Side-chain changes in a minibinder against a metal-sensitive transcriptional regulator

The target was a metal-sensitive transcriptional regulator from Bacillales incertae sedis. The site lay on its C-terminal helices, where hydrophobic side chains are bordered by charged ones. All structures and binding outcomes were computed, and none was tested experimentally.

Target sequence: MDEQRNLNPPVASTGADPRPDRVAPEAGEAGALTCHLPSGRRGKISPQLRRDLERRMNRIEGQVRGIKGMIDAGAYCDDILHQITAAQNALSAVARLILESHIRTCVIPRLKEDDPDILEEFLRTVRAMMRTGV

Starting binder sequence: NLKEILIEELEELVEELDENIEELAEEAEDVAGDDVADAIIIAEKNPPKGLSRLLKGFIKTLKAMMQ

Computed backbone of the complex, before any changes:
Amino acid sequence: MDEQRNLNPPVASTGADPRPDRVAPEAGEAGALTCHLPSGRRGKISPQLRRDLERRMNRIEGQVRGIKGMIDAGAYCDDILHQITAAQNALSAVARLILESHIRTCVIPRLKEDDPDILEEFLRTVRAMMRTGV
Amino acid sequence: NLKEILIEELEELVEELDENIEELAEEAEDVAGDDVADAIIIAEKNPPKGLSRLLKGFIKTLKAMMQ
């Protein structure tokens, strides 16, 4: 996996896959793991939470699509703003559920293993959430 | 140790969140005395209390781990 691809734009201009029809999740990891611990142990999101998150995101997609339809139809702006607010609240709830899971499955275990990187990583995330009003 | 440092940092962030929540509530009260519509708008913009509550629970967990 080339993590620096996003940070090295010169490769993106000519390095576009000549075969884009092939799904290439460059990570051979089945995506079952959400956190890699220094001990080699791994934390993961429960199947129940994953299903709940997918359901919530599906509903939010519908809300956004509905907002777009209201704009196209020339709906009253106050009504559109109320729908935007509802979508924002739903997305904030998703963010908090993910943060709670991250704490249980990644942050606490990494703290128990004295991972030196977790402190600033987690605080940076929390501070970003504070700036957006989550 | 990392847990102690994190507790201190999180307590500071929670205080900042709670102060912002209180400031918005005070502004809503002042405006509500003069204009109810503005008080509703200010209350709707109050930072989510959900993050403060979540972080307070995490701090409690960290302190229990140090026991």

The 67-residue binder met the site with two helices. Below, positions up to 67 belong to the binder and higher numbers to the target.

For the first mutant, L13G+M65W, predicted binding deteriorated relative to the starting design. L13 had packed against target V126, R127 and M130, and M65 against I108 and K112. Glycine removes a side chain and destabilizes helices, while tryptophan adds bulk. The mutant could not be placed reliably, leaving the cause open.

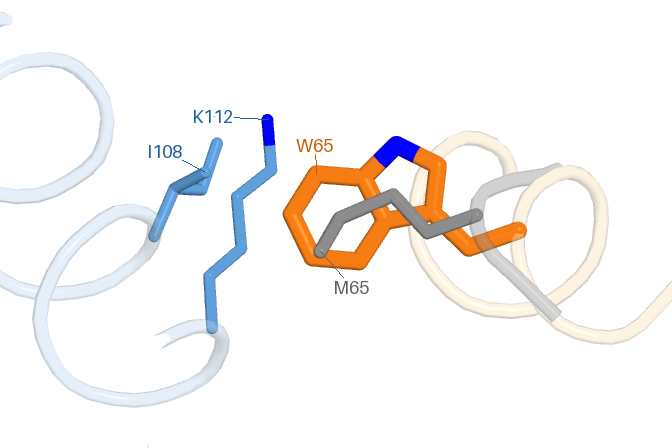
M65W beside target I108 and K112, with the old side chain gray, the new one orange and target residues blue. Throughout, dashed lines are the polar contacts of just the one model drawn; the text counts only contacts that most of the models share.

The interaction made by L2W+F58M+M65F was predicted to lose strength. L2 had touched target D114, and F58 had sat among I103, V107, I108 and F122. Methionine may fill that hydrophobic patch less well than a ring, but no dependable binding geometry emerged to separate the three changes.

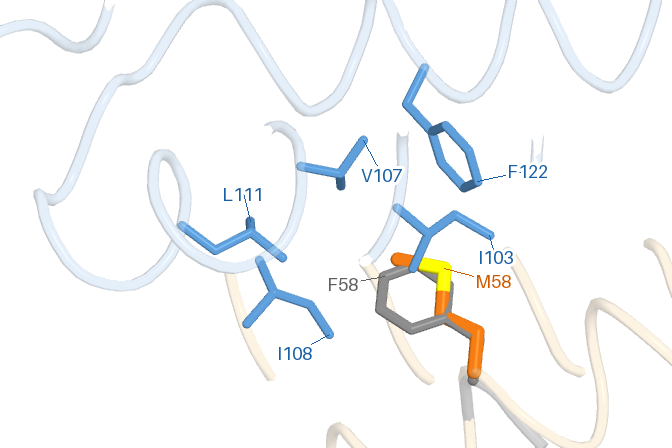
F58M with target I103, V107, I108, L111 and F122.

With L13D+M66L, the binder was expected to hold the target about as firmly as before. D13 gave up packing on target V126 but formed a salt bridge with R127, plausibly an even trade. Position 66 had no lasting contact in either form. The starting design was retained.

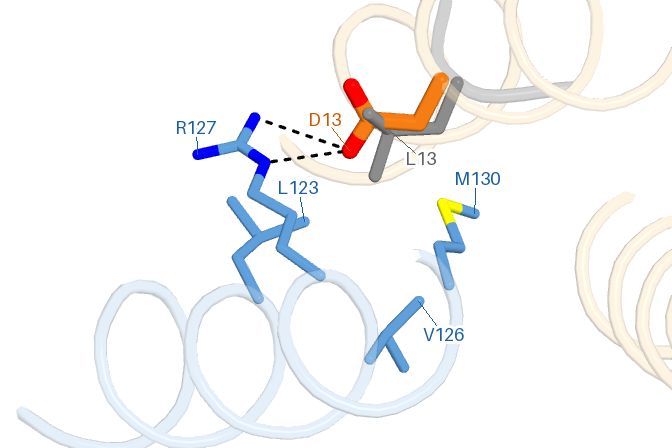
L13D with target L123, V126, R127 and M130.

With L13D+G57R, computed binding came out stronger. D13 behaved as before, and R57 formed a salt bridge with target E100 where glycine had made no stable contact. Because L13D had been neutral alongside M66L, the arginine was the likely source of the gain. Both changes were carried forward.

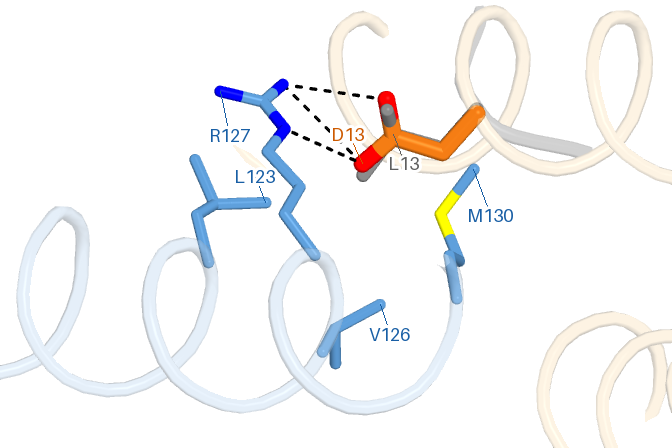
L13D with target L123, V126, R127 and M130.

For I5E+D13L+A43G+P47N, the prediction was a gain of affinity. The restored L13 traded the salt bridge for renewed packing on target V126, and E5 lay against L119 as isoleucine had. N47 lost proline's contacts with G133 and V134, position 43 stayed off the target, and the backbone of binder K49 gained a hydrogen bond to R96. No change could be credited alone, and all four were kept.

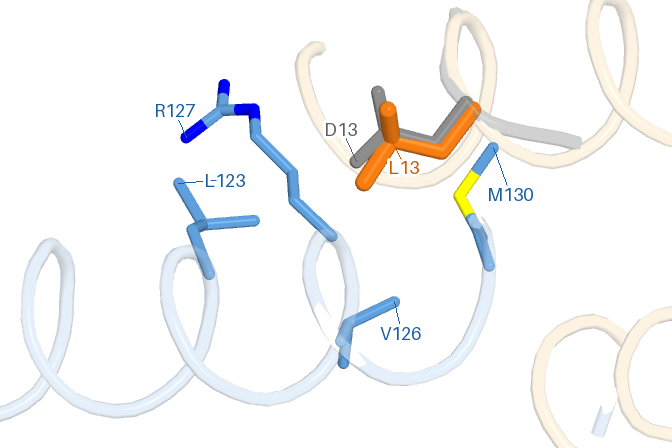
D13L with target L123, V126, R127 and M130.

Introducing L10T+E16Q+E19R+K49E had no net effect on modelled binding. The smaller T10 only grazed target F122 and L123, although binder L6 now reached F122. Q16 still lay against M130, and R19 made no lasting contact. E49 preserved the hydrogen bond to R96, as a backbone interaction would allow. The changes were not adopted.

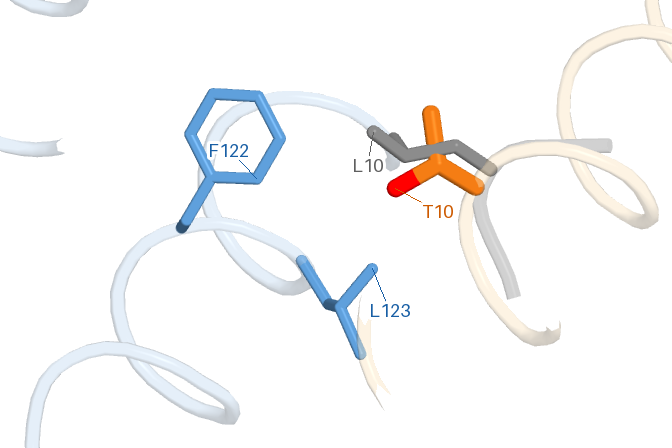
L10T with target F122 and L123.

For M65Y, predicted binding deteriorated sharply relative to the best design so far. Tyrosine touched the same target residues as methionine, I108 and K112, so the contacts did not explain the loss. A flexible, nonpolar chain may fit there better than a rigid ring bearing a hydroxyl.

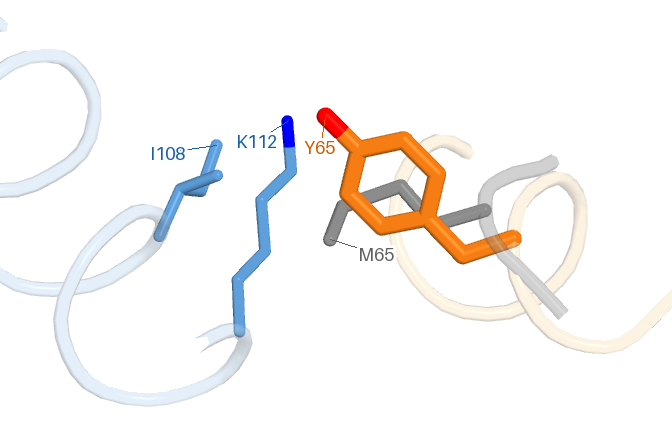
M65Y with target I108 and K112.

The interaction made by L51I+M65Q was predicted to lose much of its strength. L51 had packed against target M129 and M130. Isoleucine branches closer to the backbone, and glutamine brings a polar amide to the position facing I108. Either might disturb packing, but the mutant's position on the target was too uncertain to tell.

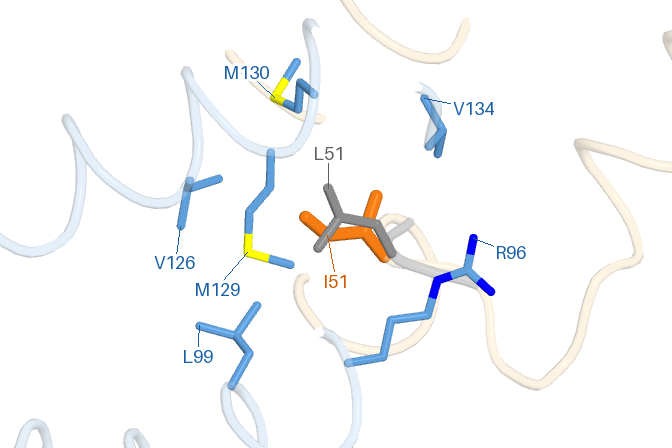
L51I with target R96, L99, V126, M129, M130 and V134.

With L10F, the binder was expected to hold the target less firmly. The ring retained target F122 and added L123, but binder L2, E5 and L6 lost contacts with D114, L119 and L111, respectively. The extra bulk probably nudged the start of the first helix away.

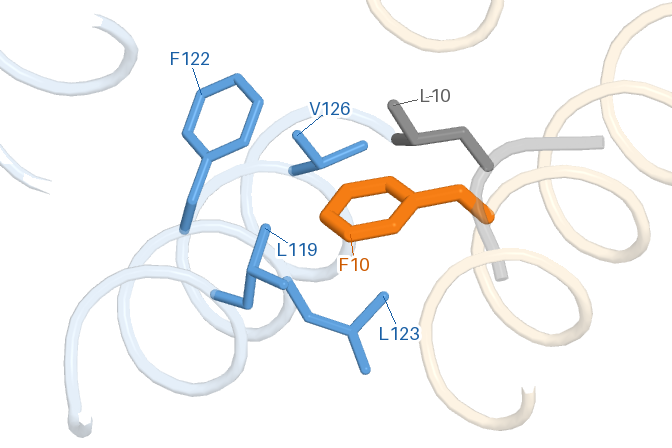
L10F with target L119, F122, L123 and V126.

With L2I+D34G+G50A, computed binding came out stronger. I2 left the charged target D114 for L111 and L119, better partners for a hydrophobic side chain. A50 packed against R96, which glycine had only brushed. G34, in the binder's loop, made no stable contact, but nearby V36 gained D78 and H82. Binder N47 also formed a hydrogen bond with N89, while K49 lost its bond to R96. The three changes were kept together, their separate shares unknown.

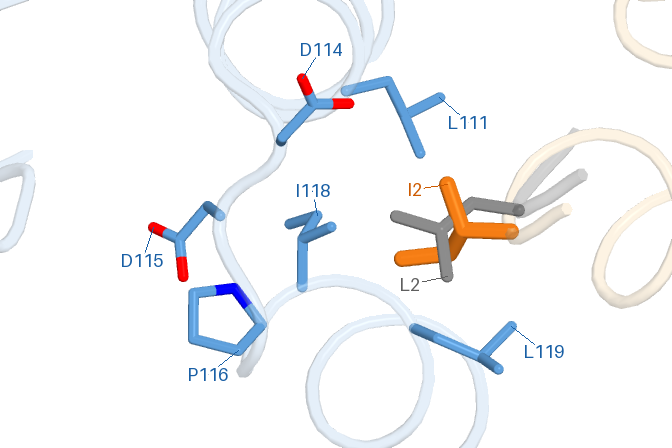
L2I with target L111, D114, D115, P116, I118 and L119.

For K3Y+L13R+E16D+L17R, the prediction was a large loss of affinity. Y3 packed against target L111, but R13 lost V126 and put a positive charge beside R127. The shorter D16 no longer reached M130, and R17 exchanged M130 for a hydrogen bond to the V134 backbone. The binder shifted, and its E9 lost a salt bridge with R127. Charge repulsion and poorer hydrophobic cover probably both contributed.

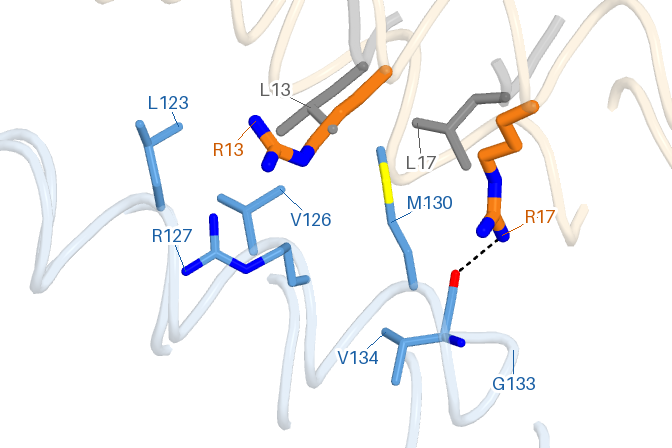
L13R and L17R with target L123, V126, R127, M130, G133 and V134.

Introducing L6F+V36N+L54I+F58Y severely impaired modelled binding. F6 gained target V107 and F122 but lost L123. The polar N36 let go of D78, L81 and H82, and I54 lost L99. Y58 hydrogen-bonded to R104 while leaving V107, I108 and F122. The new bond apparently could not offset the disrupted packing and the loss, again, of the salt bridge from binder E9 to R127.

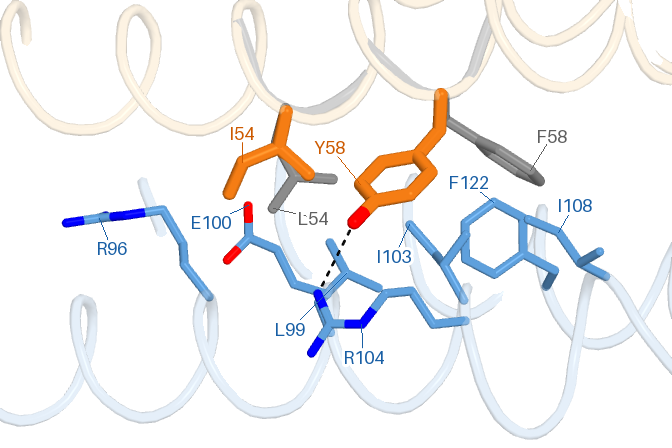
F58Y and L54I with target R96, L99, E100, I103, R104, I108 and F122.

For E5K+L54V+L55S+F58Y, predicted binding deteriorated sharply, and no reliable placement was found. L54 had packed against target R96, L99 and E100, and L55 against V126. Shortening both may have undercut the hydrophobic face of the second helix, although the charge reversal at position 5 and the added hydroxyl at 58 could also have mattered.

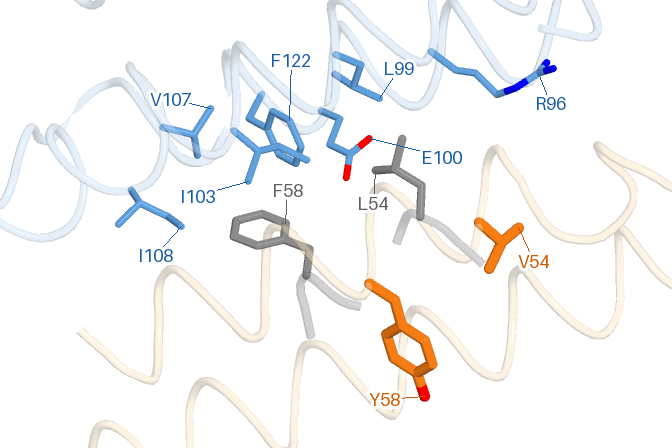
F58Y and L54V, laid onto the earlier design's pose, with target R96, L99, E100, I103, V107, I108 and F122.

The interaction made by I21V+E44K was predicted to gain strength. Neither position touched the target consistently before or after, and binder V36 and L51 lost contacts with H82 and M129, respectively. The contacts thus offered no explanation, though an effect on the binder's fold or charge was possible. Both changes were carried forward.

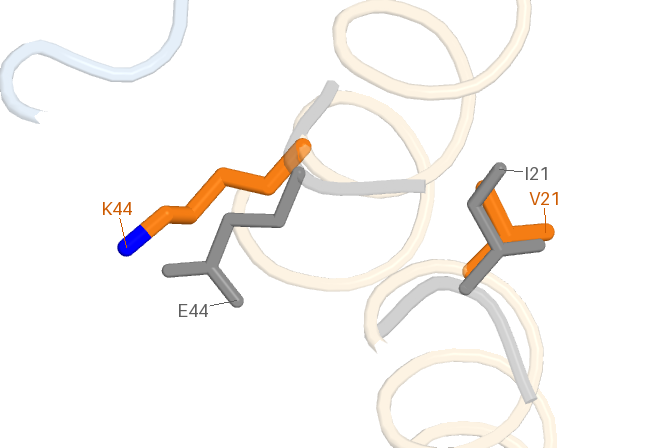
I21V and E44K, with no target residue close enough to draw.

With P48N, the binder was expected to hold the target more firmly. Neither side chain made lasting contact with the target. Replacing proline frees the backbone and restores an amide hydrogen, which may have helped the second helix settle. The change was kept.

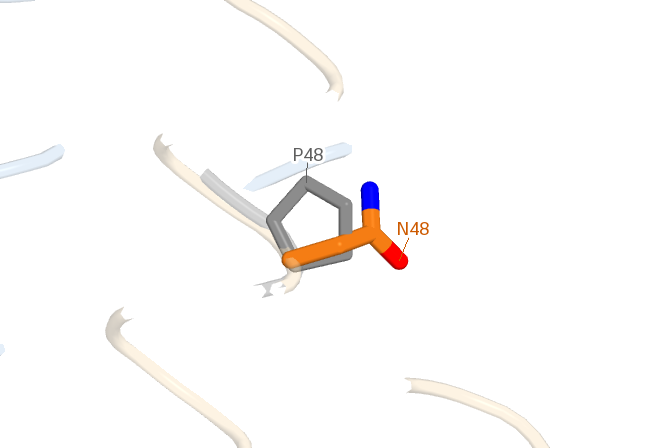
P48N, with no target residue close enough to draw.

With L13K+F58Y, computed binding came out weaker. This time Y58 preserved phenylalanine's contacts. K13 lost target V126 and placed a like charge near R127, whose salt bridge with binder E9 disappeared. The resemblance to R13 suggested repulsion, although the tyrosine could not be excluded.

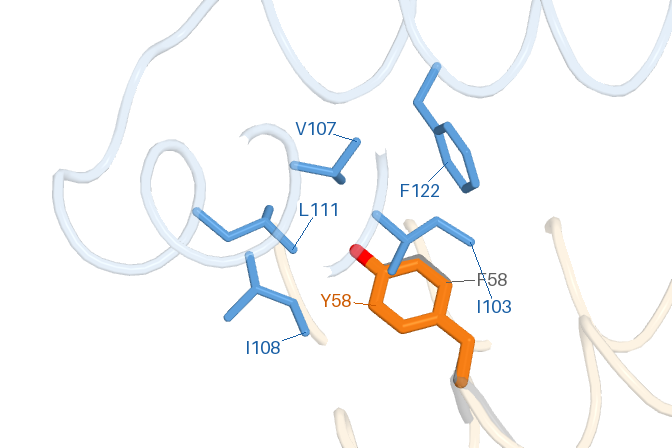
F58Y with target I103, V107, I108, L111 and F122.

The best design overall was the P48N mutant, which carried L2I+I5E+I21V+D34G+A43G+E44K+P47N+P48N+G50A+G57R. Its interface was modelled with confidence, and its predicted binding far exceeded that of the starting design.

Final binder sequence: NIKEELIEELEELVEELDENVEELAEEAEDVAGGDVADAIIIGKKNNNKALSRLLKRFIKTLKAMMQ

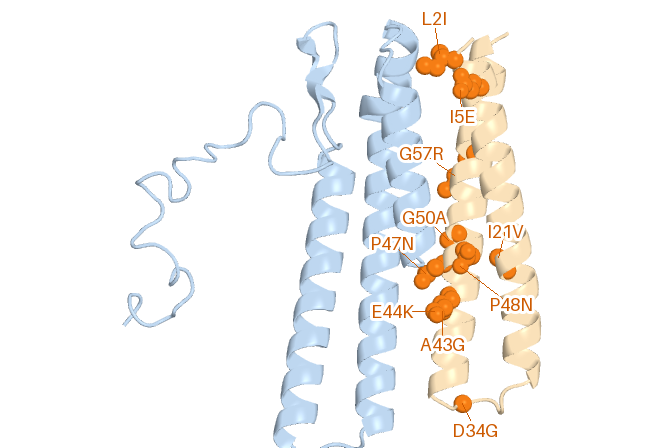
The final complex, with the target pale blue, the binder pale orange and side chains that differ from the start as orange spheres.

The predictions favored aliphatic side chains along the binder's first helix: I2 and L6 against target L111 and L119, L13 against V126 and M130, and L17 against M130. On the second helix they favored L54 against L99, L55 against V126, F58 in the patch formed by I103, V107, I108 and F122, and the flexible M65 against I108 and K112. V36, I40 and A50 extended the packing to L81, T85 and R96. The favored polar partners were an acid at 9 for R127, arginine at 57 for E100, and asparagine at 47, which in the final design hydrogen-bonded to N89, R96 and the G133 backbone. Removing proline from 48 also helped.

The predictions argued most directly against phenylalanine at 10 and tyrosine at 65. With less certainty, because other changes accompanied them, they disfavored positive charge or glycine at 13, where aspartate was tolerated, as well as shorter side chains at 54 and 55 and the replacements tried for F58.